Mutating a nanobody against a DUF5615 family PIN-like protein

The target, a DUF5615 family PIN-like protein from the Bacteroidota/Chlorobiota group: MIDFVADESVDFNLISTLRDKNYNVISILEDFSGVSDSKVLGIAAQHNAILLTEDKDFGKLVIRLKFKHSGILLIRLEGMKSYDKTNLFLKTINQHKENMRQNFSVLTSRNLRIRQLNP

The starting binder, a 124-residue nanobody: QVKLEESGGGSVQTGGSLRLTCAASGRTSSLKSMGWFRQAPGKEREFVSGIYLTVPLSGYADSVKGRFTISRDNAKNTVDLQMNSLKPEDTAIYYCAASNIVTMRIRLERVAYWGQGTQVTVSS

Backbone model:
């Protein structure tokens, strides 16, 4: 069972934090370096995994272009200290992972917004 | 703990084939990936191939891609490396490696368990 796919934009410390808590994370940087954004989405969808990204372009792919997905979390935590970022991120995953499935979610330092895209 | 035991090494001529097997025993439920590294005399240990144990995904070093195939049998807790079109530069001690994270490109520092190694020799 794969919990997450992290694209190349994701701070690797976040990937390490998830792995330390026994989440199964595929790292695109480690295993699929250089593949297109649409291929990254395909990998996540194939494994029913939530896609983790810091790249806003994945929103375009699923909102405008209607690419299939099993959930996307856009991480917008730039400028936070590493400890605070990893702590907030891990709490968000622990509390909301199931709510983020099939949805487009955005995590900022202030809140988590979860949006259902299927009309 | 986890014990990894390799078998299938030996000597072949250039162009020949060998099949390596790695059997995992002990507390194997923590393992998420397995693979093979190799070390030729006087050289650093290098990644050869890896496979996820949880999903059917595998990866290869560029030098062996198209010639080597990694496969797994979860019922037997084994991982095989089929080595075809062997070349003298494939001569090395081959080590089974296992990791507690999901990756097919296992980094040396993320190897949790090593096998003892098995010699592969490819003659001209």

The site on the target spans helix residues F12, R19, E30, D31 and H47, strand residues V25 and I26, and loop residues M1, I2, N22, N24 and F32. Numbering runs sequentially along each chain, with no antibody scheme. All structures and outcomes here are computed, and none has been measured. Each step mutates the best binder so far, called the baseline, and is compared with it.

The binder's T54, in CDR2, grazes target M1 and I2, while its I101, in CDR3, rests on target R19. Is binding enhanced by T54R with I101V? No, predicted binding is essentially unaltered, and the baseline stays. R54 finds no steady partner, and V101 still meets R19, suggesting that a smaller branched side chain can serve there. Binder T103 and R105 gain contact with target E30, and binder R107 with target F12, without evident benefit.

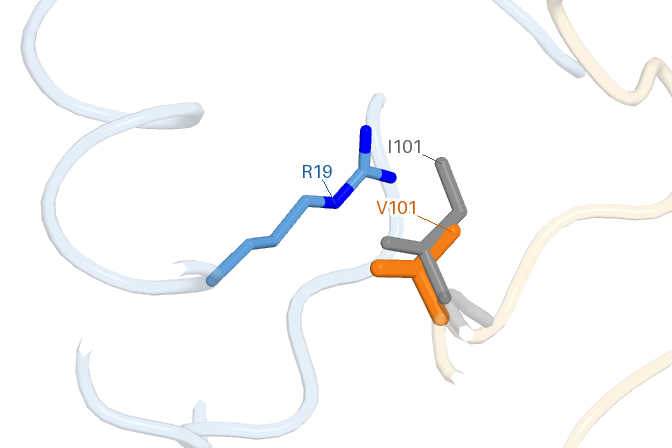
I101V beside target R19, with the old side chain gray, the new one orange and the target's residues blue. These views use one predicted model apiece and draw its polar contacts as dashes; the discussion ignores those that don't recur across predictions.

In CDR2, Y52 lies against target I26 and D31 and hydrogen-bonds to D31, whereas R107 in CDR3 has no lasting contact. Were the binder to carry Y52R and R107K, how would it fare? Likely far worse than the baseline. No reliable bound arrangement emerges. Losing the tyrosine's contacts is a plausible cause, though this step cannot separate the two mutations.

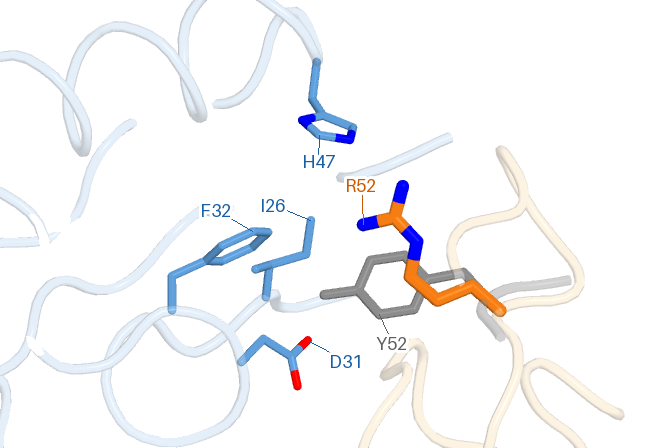
Y52R with target I26, D31, F32 and H47.

Like Y52, the binder's R105 in CDR3 touches target D31, to which it also makes a backbone hydrogen bond. How is binding affected by Y52H with R105Y? Negatively, the prediction says. The variant cannot be placed with confidence. Histidine may fall short of tyrosine's reach, but either mutation could be responsible.

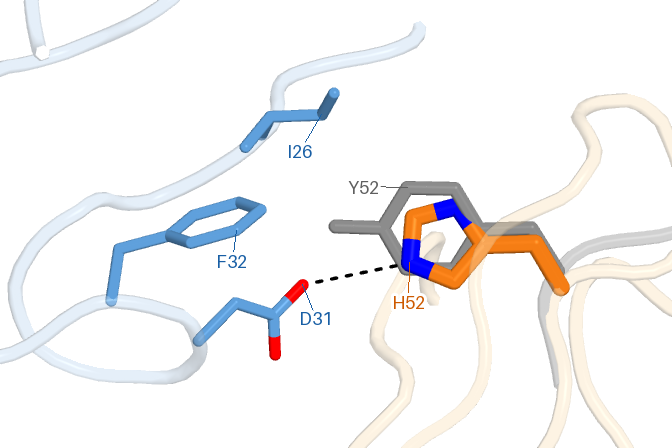
Y52H with target I26, D31 and F32.

In CDR3, I101 leans on target R19, and V102 on target I2 and N24. How does binding shift, if at all, with I101Q and V102N? It is predicted to shift sharply downward. The binding geometry is uncertain, but two polar amides may be poor substitutes for this pair's hydrophobic packing.

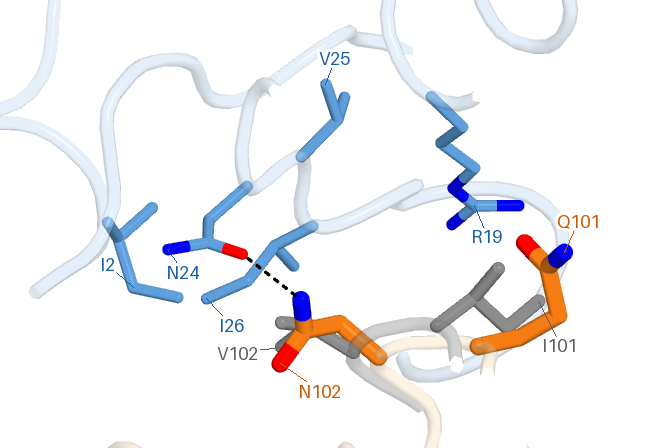
I101Q and V102N with target I2, R19, N24, V25 and I26.

Next along CDR3, T103 hydrogen-bonds to target D31. Does T103R enhance binding? No, computed binding is diminished, and the complex has no dependable structure. A positive charge might seem suited to an aspartate, but long arginine probably cannot reproduce the close bond of threonine's hydroxyl.

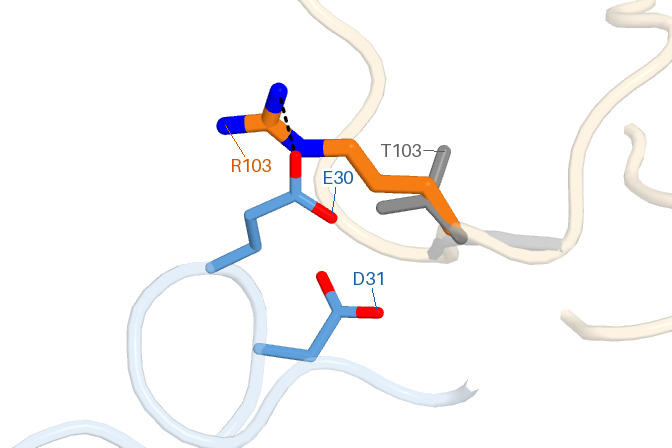
T103R with target E30 and D31.

The baseline is still the starting design. Its T54 brushes target M1 and I2, and its M104 in CDR3 sits against target D31 and F32, with a backbone hydrogen bond to D31. How would a binder carrying T54S and M104F fare? Likely far better, and it becomes the baseline. Both new residues keep the old contacts, and binder L57 now reaches target H47. An aromatic ring may fit against F32 better than flexible methionine does, though this step alone cannot assign the credit.

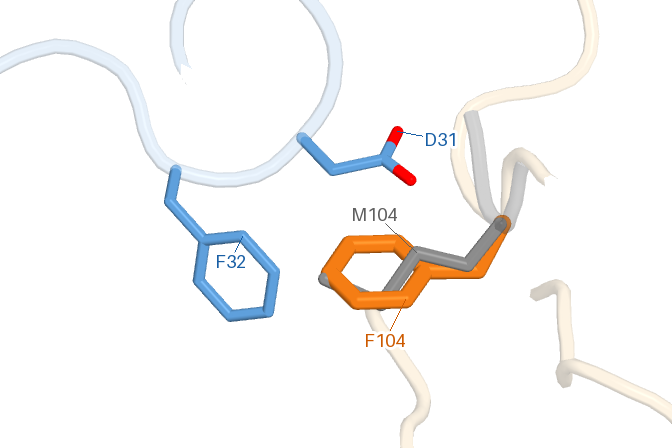
M104F with target D31 and F32.

In this baseline, Y52 still contacts target I26 and hydrogen-bonds to target D31. How is binding affected by Y52R alone? Very negatively, by prediction, with no trustworthy placement on the target. The loss now traces to position 52, where charge apparently cannot replace a ring tipped with a hydroxyl.

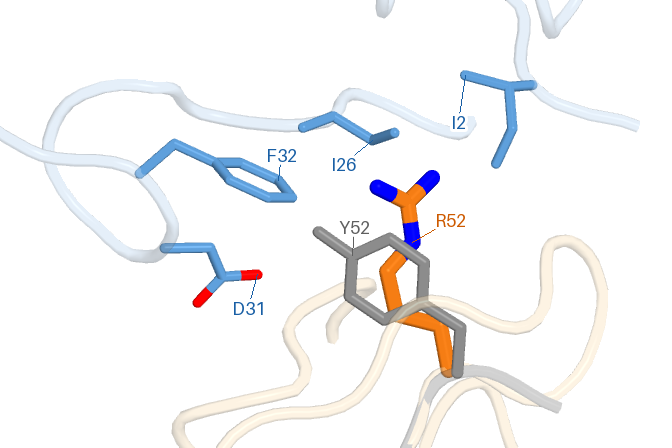
Y52R laid onto the earlier design's pose, with target I2, I26, D31 and F32.

V55 in CDR2 nestles against target I2 and H47, while A112 in CDR3 makes no steady contact. Which way, if any, does binding shift with V55F and A112D? It shifts downward in the model. F55 keeps both partners and D112 gains none. Elsewhere, binder K32 loses a hydrogen bond to target N24, binder L57 leaves target H47, and binder V102 loses a backbone bond to target R19. The bulkier ring may nudge the loops out of position, although the new charge could also matter.

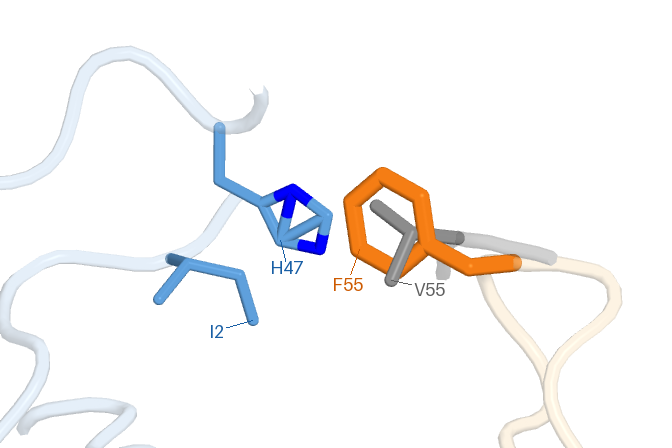
V55F with target I2 and H47.

The baseline's V102 touches target N24 and makes that backbone bond to R19. Is binding enhanced by V102A? No, it is expected to be diminished. A102 only skims target R19 and V25. Although the bond involves the backbone, a larger side chain seems necessary to hold it in place.

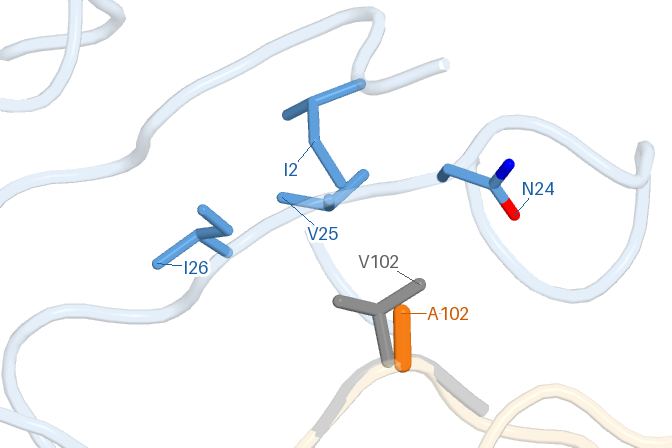
V102A with target I2, N24, V25 and I26.

Within CDR2, Y52 engages target I26 and D31, and V55 meets target I2 and H47. Were the binder to carry Y52H and V55L, how would it compare? Likely far worse than the baseline. Its position on the target is unresolved, so contacts cannot explain the drop. Both variants containing H52 fare poorly, which casts suspicion on histidine without isolating it.

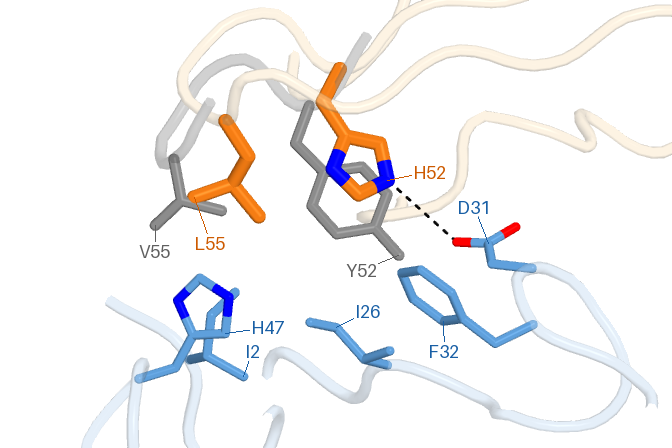
Y52H and V55L with target I2, I26, D31, F32 and H47.

The binder's K32, in CDR1, touches and hydrogen-bonds to target N24, and its R105 has a backbone bond to target D31. How is binding affected by K32P with R105K? Very negatively, as computed. P32 scarcely reaches N24, while K105 keeps its bond and presses on D31. Binder V102 settles against target V25 and I26 and loses its bond to R19. Proline, which lacks lysine's amine and constrains the loop, seems the likelier cause.

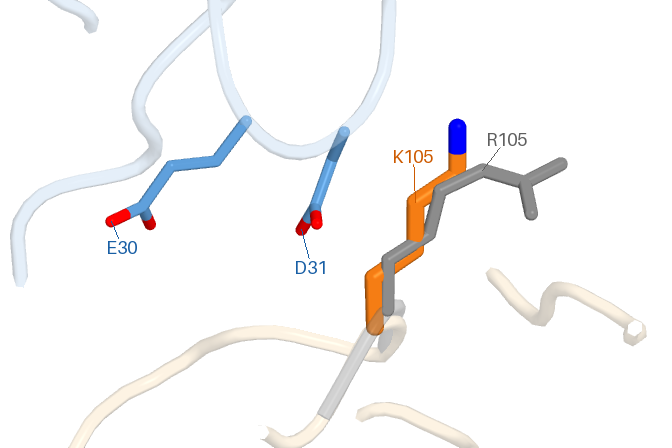
R105K with target E30 and D31.

L57 in CDR2 lies on target F32 and H47, and T103 in CDR3 hydrogen-bonds to target D31. Does binding shift with L57G and T103P? It is predicted to shift far downward. G57 has no steady contact, and P103 rests on target R19 and E30 without the D31 bond. Binder I101 and V102 lose their holds on R19, with V102 now against target V25 and I26. Removing either leucine's bulk or threonine's hydroxyl could contribute.

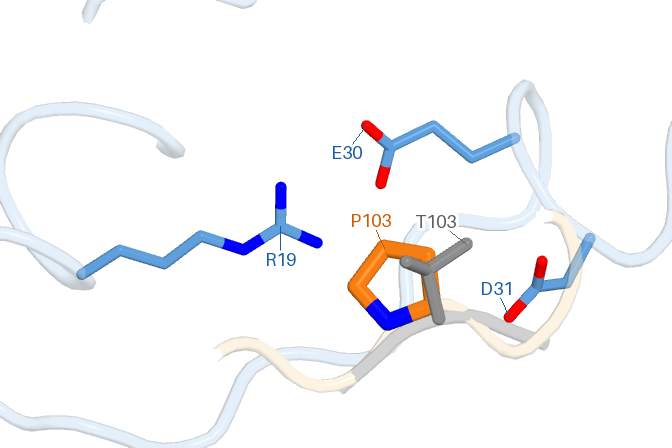
T103P with target R19, E30 and D31.

The binder's Y52 bridges target I26 and D31, and its S54 lightly touches target M1 and I2. Is binding enhanced by Y52F with S54N? No, modelled binding is greatly diminished. F52 keeps I26 but loses D31, N54 grazes target M1 and N24, and binder V102 loses its bond to target R19. Phenylalanine lacks only tyrosine's hydroxyl, so that group looks important, though S54N may share the blame.

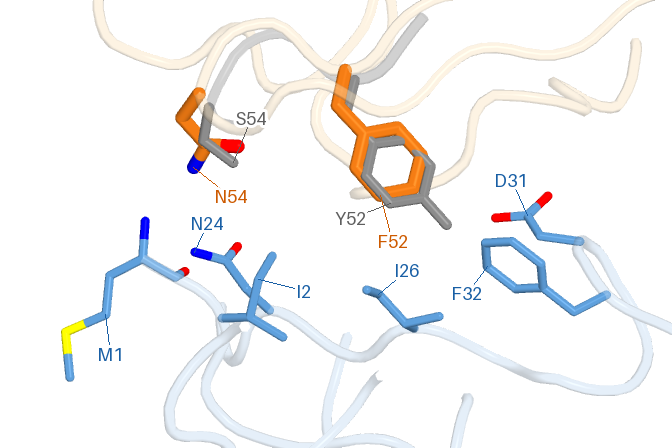
Y52F and S54N with target M1, I2, N24, I26, D31 and F32.

The binder's T103 offers target D31 a hydrogen bond from a short side chain. How would the binder fare with T103Y? Likely far worse than the baseline. Y103 makes only glancing contact with target E30 and D31, and the bond from binder V102 to target R19 disappears. Tyrosine also has a hydroxyl, but probably holds it too far out.

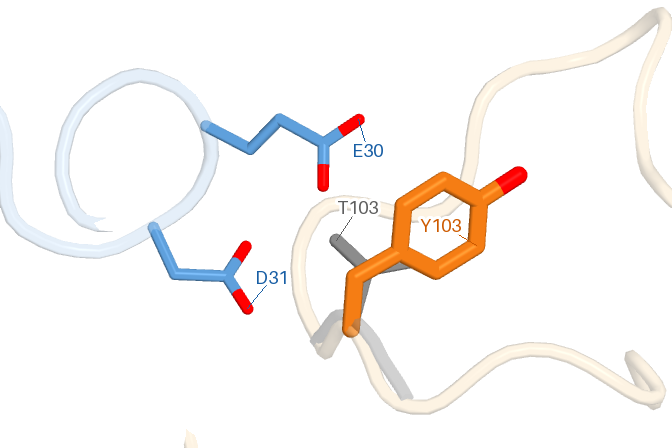
T103Y with target E30 and D31.

In CDR3, V102 contacts target N24 and makes a backbone bond to target R19, while L108 has no regular partner. How is binding affected by V102L with L108E? Positively, according to the prediction, and both mutations enter the baseline. L102 keeps the same contacts, and E108 makes no steady ones, so the contacts do not explain the gain. Leucine may fill the space more fully, consistent with the loss for alanine, but neither mutation is tested alone.

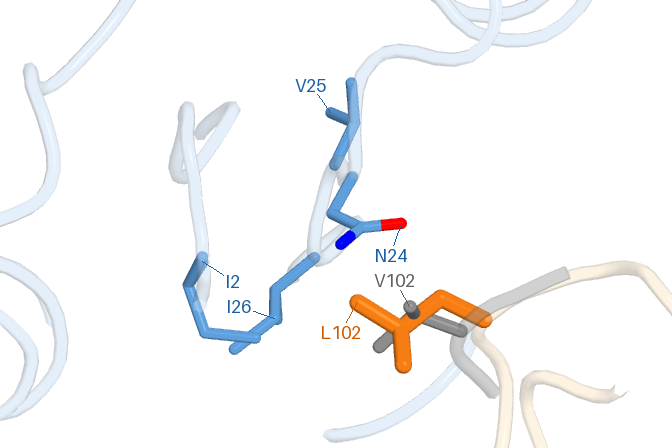
V102L with target I2, N24, V25 and I26.

The binder's I101 still rests on target R19, and its T103 still bonds to target D31. How does binding shift, if at all, with I101L and T103D? It shifts steeply downward in the prediction, leaving no convincing bound structure. An aspartate beside target E30 and D31 would plausibly be repelled, though I101L may also contribute.

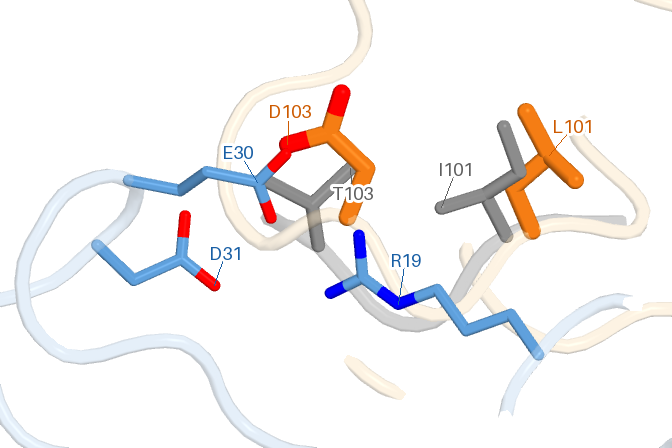
I101L and T103D laid onto the earlier design's pose, with target R19, E30 and D31.

The binder's F104 lies against target D31 and F32 and makes a backbone bond to D31. Does F104L enhance binding? No, predicted binding is greatly diminished. L104 keeps those contacts and binder L102 gains target I2, but binder Y52 no longer packs against D31. Hydrophobic character alone appears insufficient at 104, which supports a role for the aromatic ring in the earlier gain.

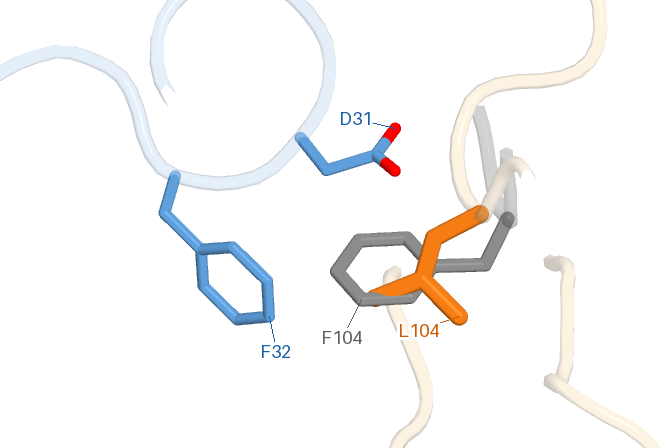
F104L with target D31 and F32.

The baseline's R105 holds target D31 through a backbone hydrogen bond. Were the binder to carry R105L, how would it fare? Likely better than the baseline, and the mutation is kept. L105 preserves the bond and adds packing against D31. Positive charge appears dispensable here, and the more compact leucine may sit more snugly against the target.

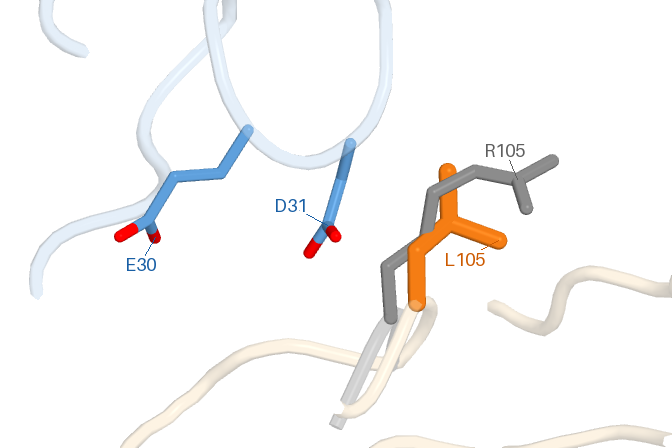
R105L with target E30 and D31.

The best design carries T54S, V102L, M104F, R105L and L108E, and is predicted to bind far better than the start. In its confidently modelled interface, binder K32 hydrogen-bonds to target N22 and N24. Binder R110 forms a salt bridge with target E30, although it also lies near the like charge of target R19.

The final sequence: QVKLEESGGGSVQTGGSLRLTCAASGRTSSLKSMGWFRQAPGKEREFVSGIYLSVPLSGYADSVKGRFTISRDNAKNTVDLQMNSLKPEDTAIYYCAASNILTFLIREERVAYWGQGTQVTVSS

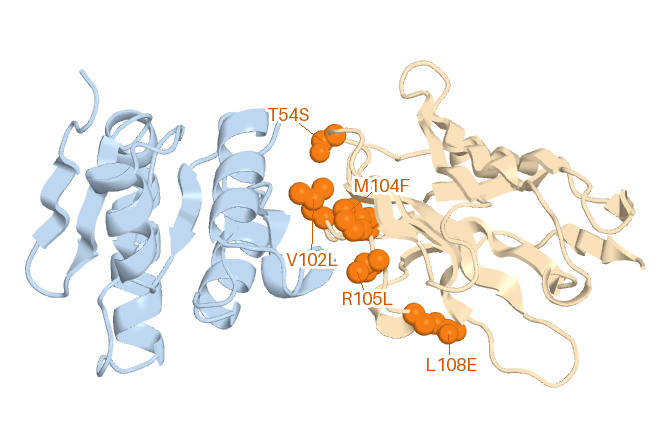
The whole final complex, with the target pale blue, the binder pale orange and the side chains that differ from the start as orange spheres.

The predictions favor a binder that surrounds target D31 with hydrogen bonds from uncharged residues: tyrosine at 52, threonine at 103, and the backbone at 104 and 105. They favor an aromatic ring at 104 against target F32, and leucine at 105. Position 102 appears to need a hydrophobic side chain of valine or leucine size, which preserves the backbone bond to target R19. Around this core, the best design keeps aliphatic residues at 55 and 57 against target H47 and at 101 against target R19, with lysine at 32 reaching target N24. The separate value of binder S54 and E108 is unknown.

The predictions argue against arginine at 52 or 103, despite the acidic target residues nearby, and against tyrosine at 103, alanine at 102 and leucine at 104. With less certainty, because the mutations come in pairs, they also discourage histidine or phenylalanine at 52, a bulky ring at 55, glycine at 57, amides at 101 and 102, aspartate at 103, and proline at 32 or 103.